Q: The target is a DUF1491 domain-containing protein.

Its sequence: MLHELKTEIWVGALIARAQIAGASAYVVKKGDLDVGSVIVKTASLNCPAELLVPSRNMSGDVIFVRFEPNQRLDGSVERSREFAIDQYIQKRIAQDRDLWVVEIEDKHGRNFLIEPVE

The starting antibody Fv: VH: QVQLQESGAELVRPGASVKLSCKASGYLSDKDTINWVKQRPGQGLEWIGNIRPEYLNTNYNQKFKDKATLTVDKSSNTAYIQLSSPTSEDSAVYYCTRARGNTSYWGQGTTLTVSA VL: DIQLTQSPALMSASPGEKVTMTCSASSSFNNVYWYQQKPRSSPKPWIYLTSRLSSGVPARFSGSGSGTSYSLTISSMEAEDAATYYCQQVEYYPRTFGGGTKLELK

Backbone model:
Amino acid sequence: MLHELKTEIWVGALIARAQIAGASAYVVKKGDLDVGSVIVKTASLNCPAELLVPSRNMSGDVIFVRFEPNQRLDGSVERSREFAIDQYIQKRIAQDRDLWVVEIEDKHGRNFLIEPVE
Amino acid sequence: QVQLQESGAELVRPGASVKLSCKASGYLSDKDTINWVKQRPGQGLEWIGNIRPEYLNTNYNQKFKDKATLTVDKSSNTAYIQLSSPTSEDSAVYYCTRARGNTSYWGQGTTLTVSA
Amino acid sequence: DIQLTQSPALMSASPGEKVTMTCSASSSFNNVYWYQQKPRSSPKPWIYLTSRLSSGVPARFSGSGSGTSYSLTISSMEAEDAATYYCQQVEYYPRTFGGGTKLELK
């Protein structure tokens, strides 16, 4: 799917699906218009934050994978899930200038991806 | 429950074109790509190519581009691989495979023997 | 084409031993996939996305790696683990498999 469409068009379609359903969707960081990779953050008042990262299943079809942040349990200090997600996003932005970051805010925590989410 | 049923063993003469089938049962989308894999006796796995039923688009390993033709009959949920001008080098087990989510499904394999 | 080289091609382990096999790539990719195959059987999905175990795979198996170097580890060998293991990449065309590591029970 992503490899068949220019990234800008794919991102526009995602945002349109979200907006039609009444969610807010933003491009937080614009990447390469044609071939940039896209990561999708979802957040809302009522749902835990998630980050969806593109990958492939065993047949090579595009999927998205839920990012699972490591939680440190050294003593009493723990980091929140959203903080860990935001730290990962900043590292990815620094590593990949072609990366797109899209944020979706939906009261039901929907991501509006048409690809499978694992 | 998804299952992939491949056609039965084939014994063919050199040059006699052969068509192997892979029928899916259970729920699979036309977006679930079908891959074909070759395994010669006692050897490893070799990717032949794939076909996505949605638009029937194909990708071939260049090694098999002039050997294999991949097709799908959407109405019967059946994928096919046709092997042109078989030689003894084509004697192998042929697998079809598809994935949905975290699960990969493989057919049982079709043994093709090309005899003199 | 991305060539995947598995090492060793053949190895033996006694029950309880730790087993590690490797899959090296001629160029970088993000995730490796592993299959287990026993004689006269189709390959079984074993590890996907480098480190995630397929359904029914015992917890003694683990996967790791990145870039051009990946590994599959069995923390404690069991008799049923004797099989041939293949790695695969599915990010670039043509899709490619490693040559396999045959693991035998000593």

A: Every structure and binding outcome here is computed, not measured.

Q: With H: and L: marking the heavy and light chains, each numbered sequentially, what does L:Tyr33 to Leu do?

A: This CDR-L1 tyrosine hydrogen-bonds to the backbone of target Arg56 and lies against Asn57 and Met58. Predicted binding is about unchanged, so the starting design stays the parent. Leucine keeps only the Met58 contact, and L:Tyr35 loses its own, which suggests the tyrosine's hydrogen bond is dispensable.

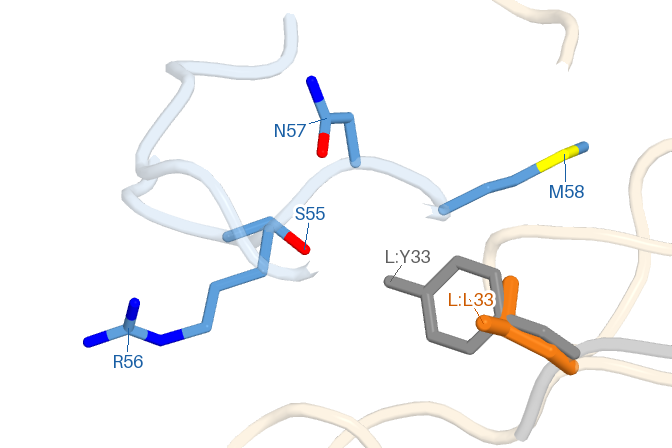
L:Tyr33 to Leu beside target Ser55, Arg56, Asn57 and Met58, with the old side chain gray, the new one orange and the target's residues blue. Each close-up shows one of several predicted models, with close polar atoms joined by dashes; the text goes by what most predictions agree on, which may be fewer bonds.

Q: What about combining H:Thr33 to Asp, H:Asn102 to His, L:Tyr33 to Arg and L:Tyr48 to Asp?

A: H:Thr33 hydrogen-bonds to target Asp61, H:Asn102 touches target Glu118, and both tyrosines meet target Met58. The calculation strongly disfavors the variant, and it is dropped. No reliable binding pose emerges. An acid facing Asp61 and charges around the hydrophobic Met58 are plausible causes, but their effects cannot be separated.

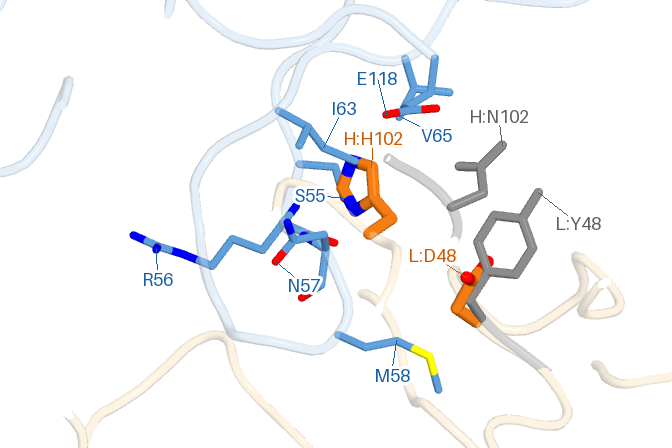
H:Asn102 to His and L:Tyr48 to Asp, laid onto the parent's pose, with target residues including Met58 and Glu118.

Q: And H:Asn102 to Ser alone?

A: The asparagine, in CDR-H3, rests against target Glu118. This variant is predicted to bind more tightly and becomes the parent. Serine hydrogen-bonds to Glu118, and the H:Gly101 backbone gains a bond to target Asn57. The short side chain probably places its hydroxyl well for the acidic partner.

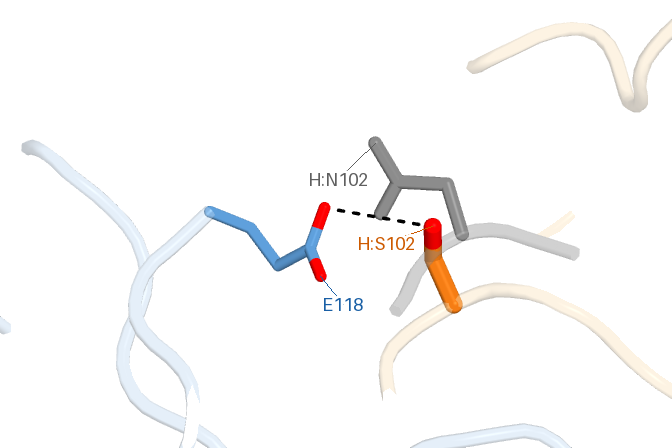
H:Asn102 to Ser with target Glu118.

Q: How does H:Arg52 to Leu fare?

A: In the parent, this CDR-H2 arginine contacts target His3. The variant is a far poorer predicted binder, so arginine stays. The complex cannot be modelled with confidence, but losing a positive charge near target Glu4 and Asp61 may matter.

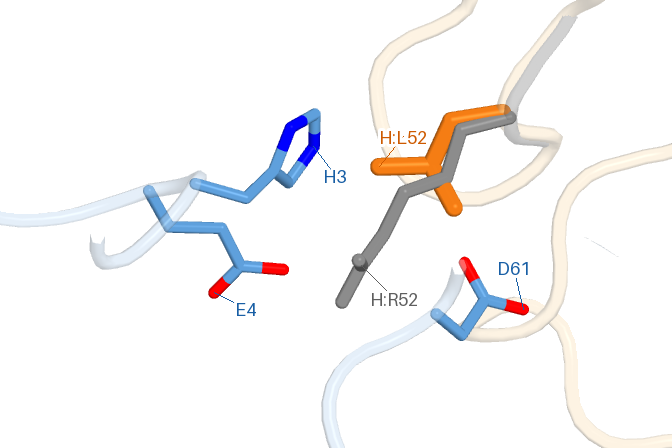
H:Arg52 to Leu, laid onto the parent's pose, with target His3, Glu4 and Asp61.

Q: What happens with H:Asp32 to His?

A: This CDR-H1 aspartate sits close to target Asp61, a like charge. Histidine is heavily disfavored by the calculation and is not kept. Relieving the repulsion might seem helpful, yet the variant has no dependable pose, and the contacts do not explain why.

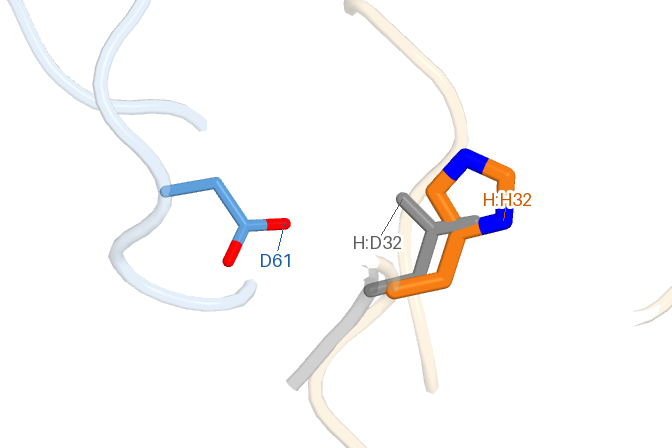
H:Asp32 to His with target Asp61.

Q: What does L:Val90 to Phe do?

A: The valine, in CDR-L3, touches target Gly60. Predicted binding is much the same, and the parent stands. The ring reaches target Asn57 and Met58 as the pose shifts. H:Thr33 loses its hydrogen bonds to target Asp61, while H:Arg52 gains a salt bridge there and a bond to the target Ser59 backbone. Gains and losses seem to cancel.

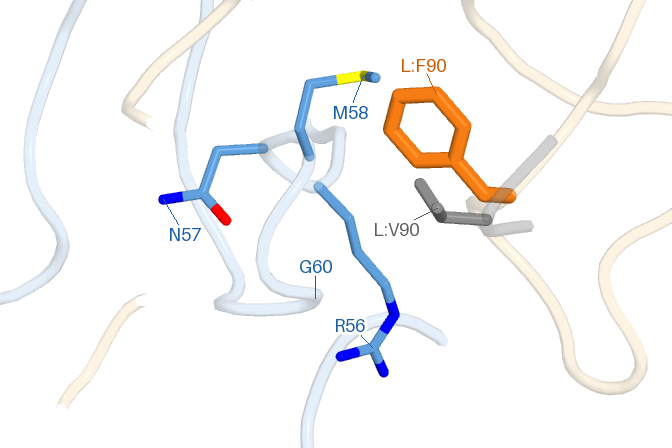
L:Val90 to Phe with target Arg56, Asn57, Met58 and Gly60.

Q: And L:Val90 to Tyr?

A: This replaces the same valine against target Gly60. It is predicted to bind far more weakly, so valine remains. The pose shifts with much the same exchanges as for phenylalanine, and tyrosine adds a hydrogen bond to the target Met58 backbone. Since the rings differ only by a hydroxyl, burying that polar group may cost more than its bond repays.

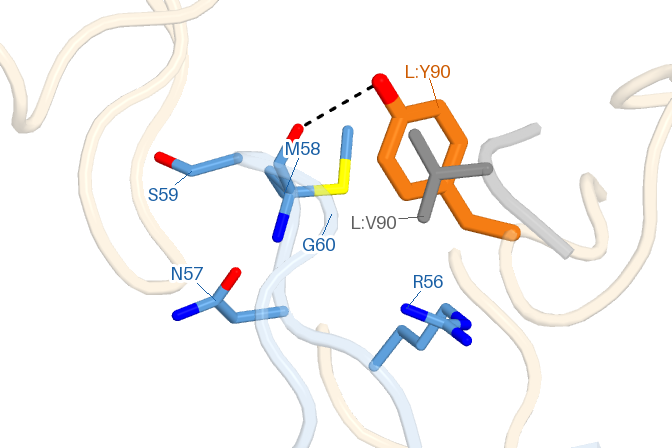
L:Val90 to Tyr with the target stretch from Arg56 to Gly60.

Q: What about L:Leu49 to Asn?

A: This CDR-L2 leucine sits against target Val65. The calculation strongly disfavors the mutation, and leucine is retained. Asparagine finds no lasting contact, and the bonds from H:Gly101 to target Asn57 and from L:Asn31 to target Ser55 disappear. A polar amide is probably a poor partner for this hydrophobic spot on a strand.

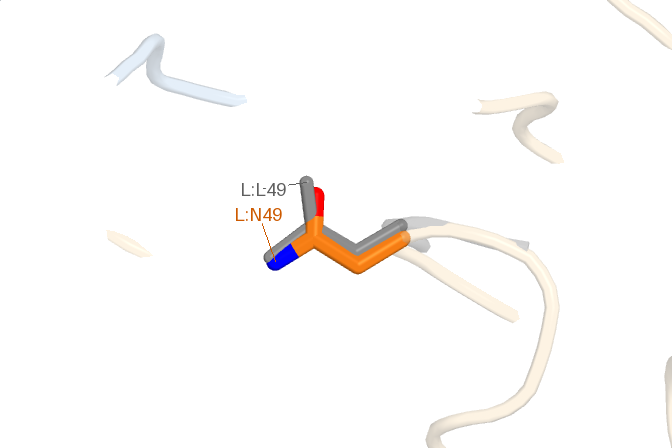
L:Leu49 to Asn, with the parent laid onto the new pose.

Q: How do H:Asp30 to Thr, H:Thr33 to Ser, H:Ser104 to Ala and L:Tyr93 to Leu do together?

A: H:Thr33 bonds to target Asp61 and H:Ser104 touches target Met58, while the other two have no persistent contact. The result is a poorer predicted binder, which is set aside. The new serine and alanine preserve those interactions, although L:Tyr48 comes away from Met58. The contacts single out no mutation as the cause.

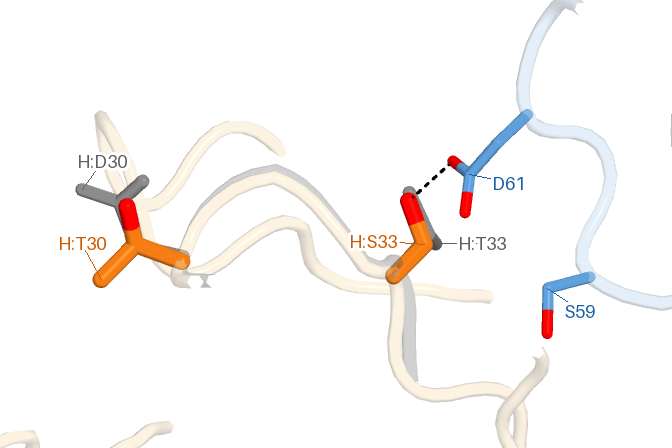
H:Thr33 to Ser and H:Asp30 to Thr with target Ser59 and Asp61.

Q: What of H:Thr33 to Lys?

A: Threonine bonds to target Asp61 through both backbone and side chain. With lysine the antibody is predicted to bind much more weakly, so the parent is unchanged. Lysine keeps the backbone bond and forms a salt bridge with target Glu4, but it also approaches the positive target Arg56. That repulsion and the lost side-chain bond probably outweigh the new pairing.

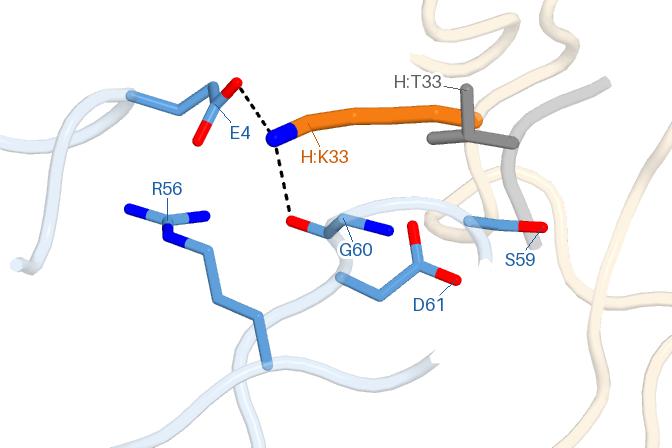
H:Thr33 to Lys with target Glu4, Arg56, Ser59, Gly60 and Asp61.

Q: And H:Ala99 to Val?

A: This CDR-H3 alanine nestles against target Ser59 and bonds to it through its backbone. Valine is disfavored by the calculation and left behind. It touches target Met58 and Ser59 but loses the bond, and the pose shifts, with H:Arg52 replacing H:Thr33 at target Asp61. The branched side chain may be too bulky so close to the loop.

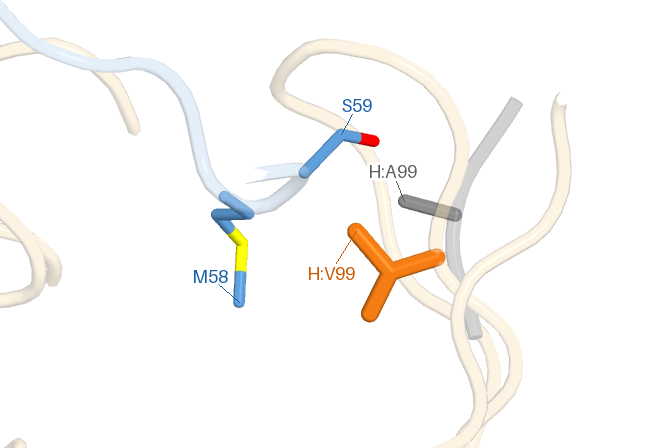
H:Ala99 to Val with target Met58 and Ser59, the parent laid onto the new pose.

Q: What does L:Tyr33 to Ser do?

A: In the current parent, the tyrosine bonds to the target Arg56 backbone and contacts Met58. Serine gives a better predicted binder, which becomes the parent. It keeps only the Met58 contact, as leucine does without any gain, so the contacts do not account for the improvement. Again the bond to Arg56 appears unnecessary.

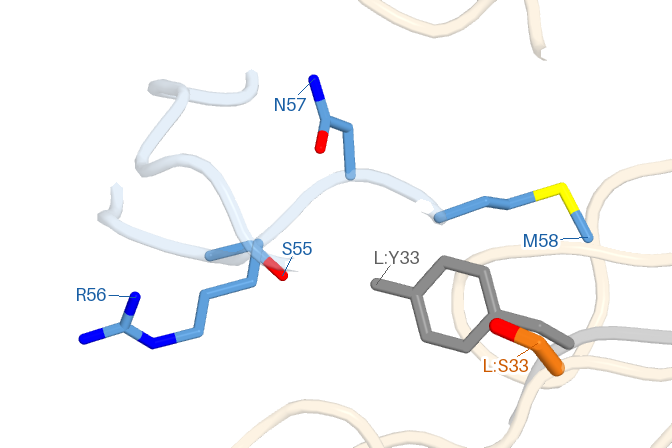
L:Tyr33 to Ser with target Ser55, Arg56, Asn57 and Met58.

Q: What about H:Arg100 to His, H:Gly101 to Asp, L:Asn31 to Phe and L:Ser33 to Trp together?

A: H:Arg100 has no stable contact, the H:Gly101 backbone bonds to target Asn57, L:Asn31 bonds to target Ser55, and L:Ser33 touches target Met58. The calculation favors this variant, and all four mutations pass into the new parent.

The pose shifts. L:Phe31 lies across target Val53, Ser55 and Val65, L:Trp33 meets Met58, and H:Asp101 makes a backbone-to-backbone bond with that methionine, while H:His100 has no steady partner. H:Thr33 trades target Asp61 for Ser59, and H:Asp32 is no longer near Asp61. Aromatic cover for hydrophobic target residues is a plausible benefit, but no single mutation can take the credit.

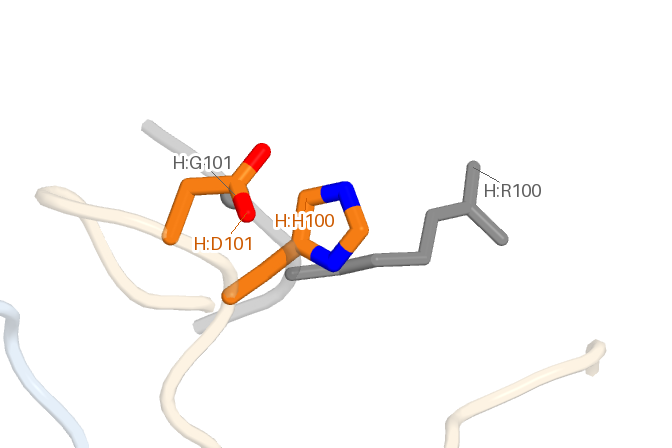
H:Gly101 to Asp and H:Arg100 to His, with the previous parent laid onto the new pose.

Q: How does L:Asn30 to Ala fare?

A: This CDR-L1 asparagine touches target Val53 and hydrogen-bonds to the Pro54 backbone and to Arg92, in a target helix. The variant is predicted to bind more weakly and is dropped. Alanine only grazes those residues, and H:Asp101 loses its bond to target Met58. The amide seems to provide an anchor that a methyl group cannot.

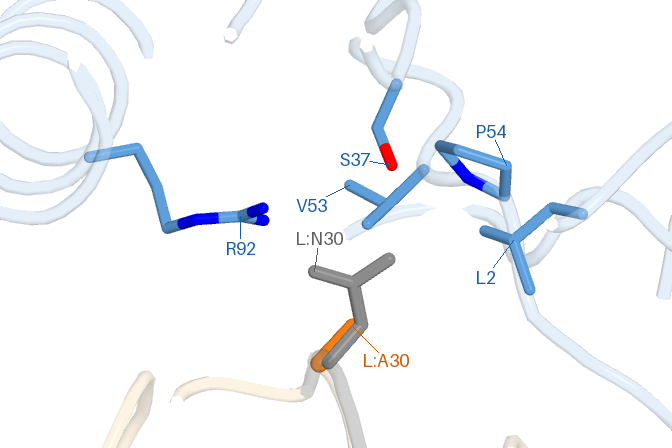
L:Asn30 to Ala with target residues including Val53, Pro54 and Arg92.

Q: What happens with H:Ser104 to Asp, L:Leu49 to Trp, L:Glu91 to Asp and L:Arg95 to Lys?

A: H:Ser104 brushes target Met58, and L:Leu49 meets target Val65. In CDR-L3, L:Glu91 bonds to target Ser55 and Arg56, while L:Arg95 lies along Met58 and bonds to its backbone. The combination is a poorer predicted binder, so the parent holds.

Tryptophan reaches target Ser55, Ile63, Val65 and Glu118, H:Asp104 presses on Met58, and L:Asp91 and L:Lys95 keep their hydrogen bonds but lose their packing. The bonds from H:Asp101 to Met58 and from H:Ser102 to Glu118 also go. These losses may outweigh the added contacts, though no one mutation can be blamed.

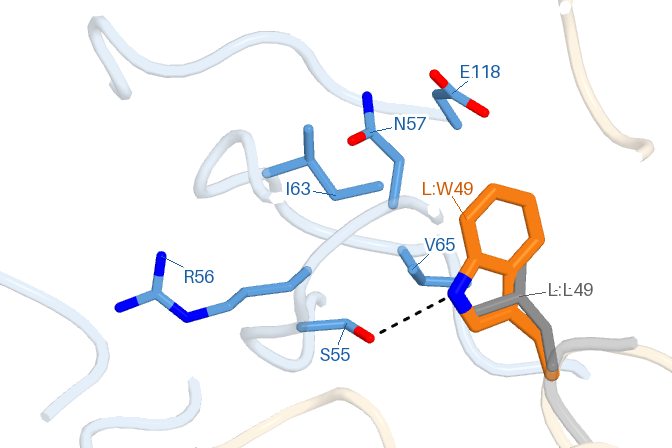
L:Leu49 to Trp with target residues including Ser55, Ile63, Val65 and Glu118.

Q: And H:Asp101 to Pro, H:Ser104 to Asp, L:Asn30 to Gly and L:Val90 to Gly?

A: H:Asp101, L:Val90 and, faintly, H:Ser104 contact target Met58, while L:Asn30 holds target Val53, Pro54 and Arg92. This set is strongly disfavored by the calculation and discarded. Its placement on the target is uncertain. Proline lacks a backbone NH to donate, and the glycines remove side-chain contacts and loosen the loops, any of which could contribute.

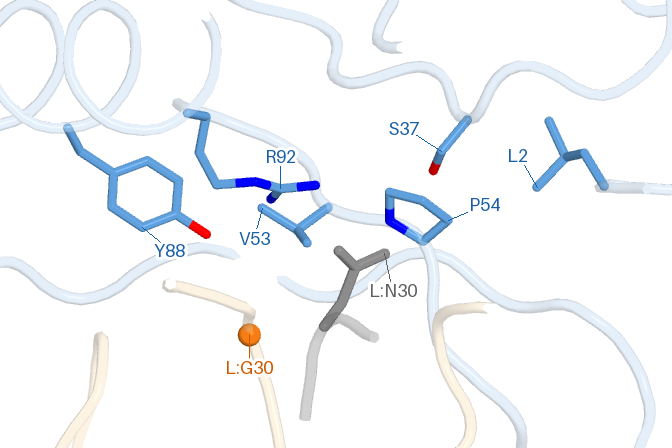
L:Asn30 to Gly with target residues including Val53, Pro54, Tyr88 and Arg92.

Q: What about H:Asp101 to Tyr, H:Thr103 to Met, L:Asn30 to Gln and L:Glu91 to Tyr?

A: H:Asp101 bonds to target Met58, which H:Thr103 only skims. L:Asn30 bonds to target Pro54 and Arg92, and L:Glu91 to target Ser55 and Arg56. The variant is predicted to bind far more weakly and is not adopted. There is no trustworthy pose to inspect, but every replacement is larger, so crowding of these polar contacts is possible.

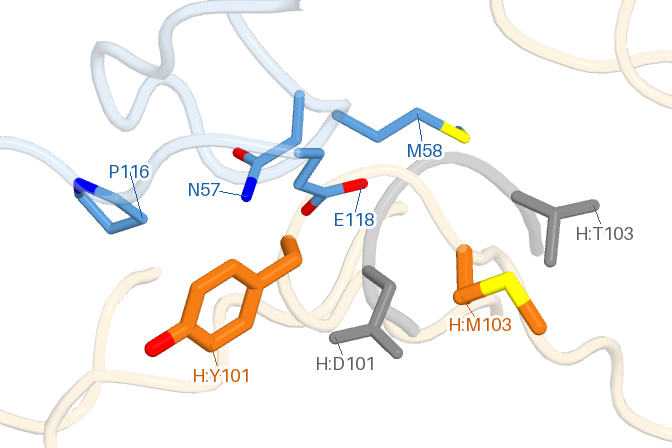
H:Asp101 to Tyr and H:Thr103 to Met with target Asn57, Met58, Pro116 and Glu118.

Q: What does H:Arg52 to Ile do?

A: The arginine now forms a salt bridge with target Asp61 and bonds to the Ser59 backbone. Isoleucine makes a much poorer predicted binder, so arginine stays. The new side chain has no consistent contact, and an added bond from H:Thr33 to the Ser59 backbone does not compensate. As with leucine, a shorter hydrophobic residue probably lacks the necessary reach and charge.

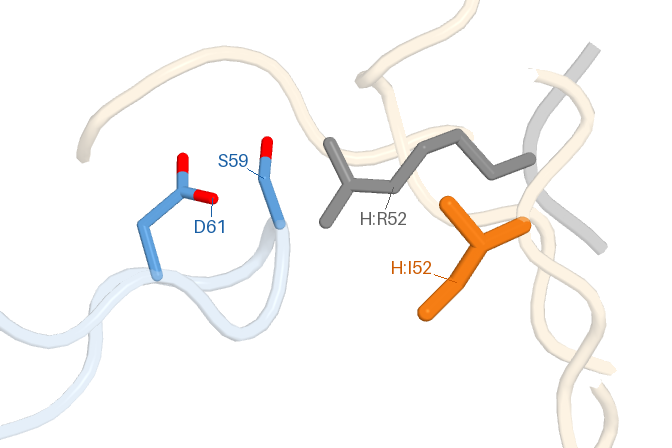
H:Arg52 to Ile with target Ser59 and Asp61.

Q: Which design is best overall?

A: It is the one carrying H:Arg100 to His, H:Gly101 to Asp, H:Asn102 to Ser, L:Asn31 to Phe and L:Tyr33 to Trp, the last by way of serine. It is predicted to bind far more tightly than the starting design, and its interface is modelled with confidence.

Its sequence: VH: QVQLQESGAELVRPGASVKLSCKASGYLSDKDTINWVKQRPGQGLEWIGNIRPEYLNTNYNQKFKDKATLTVDKSSNTAYIQLSSPTSEDSAVYYCTRAHDSTSYWGQGTTLTVSA VL: DIQLTQSPALMSASPGEKVTMTCSASSSFNFVWWYQQKPRSSPKPWIYLTSRLSSGVPARFSGSGSGTSYSLTISSMEAEDAATYYCQQVEYYPRTFGGGTKLELK

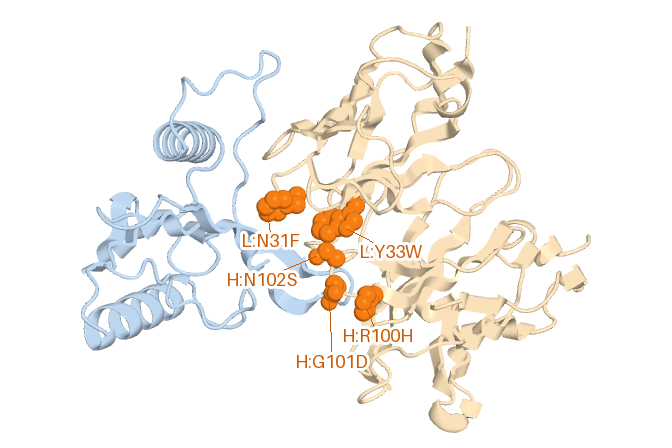
The whole final complex, with the target pale blue, the binder pale orange and side chains that differ from the start as orange spheres.

Q: What does this target want from a binder?

A: The predictions favor enclosing the target loop at Met58 and Ser59. L:Trp33, L:Val90, L:Arg95 and a small H:Ala99 surround the methionine, while H:Asp101 bonds to its backbone. Position L:33 accepts side chains of quite different sizes. On the neighboring target strands, the favored design places hydrophobic groups, with L:Leu49 on Val65 and L:Phe31 across Val53 and Val65, though the phenylalanine is never tested alone.

Around that core, the predictions favor well-placed polar partners: a long, positive H:Arg52 for target Asp61, a small hydroxyl at H:Ser102 for target Glu118, and an amide at L:Asn30 for target Pro54 and Arg92. L:Glu91 adds bonds to target Ser55 and Arg56.

They disfavor aliphatic replacements for H:Arg52, asparagine for L:Leu49, alanine for L:Asn30, valine for H:Ala99, tyrosine for L:Val90, histidine for H:Asp32 and lysine for H:Thr33. A new hydrogen bond or salt bridge is no guarantee of tighter predicted binding when it comes at the expense of existing contacts.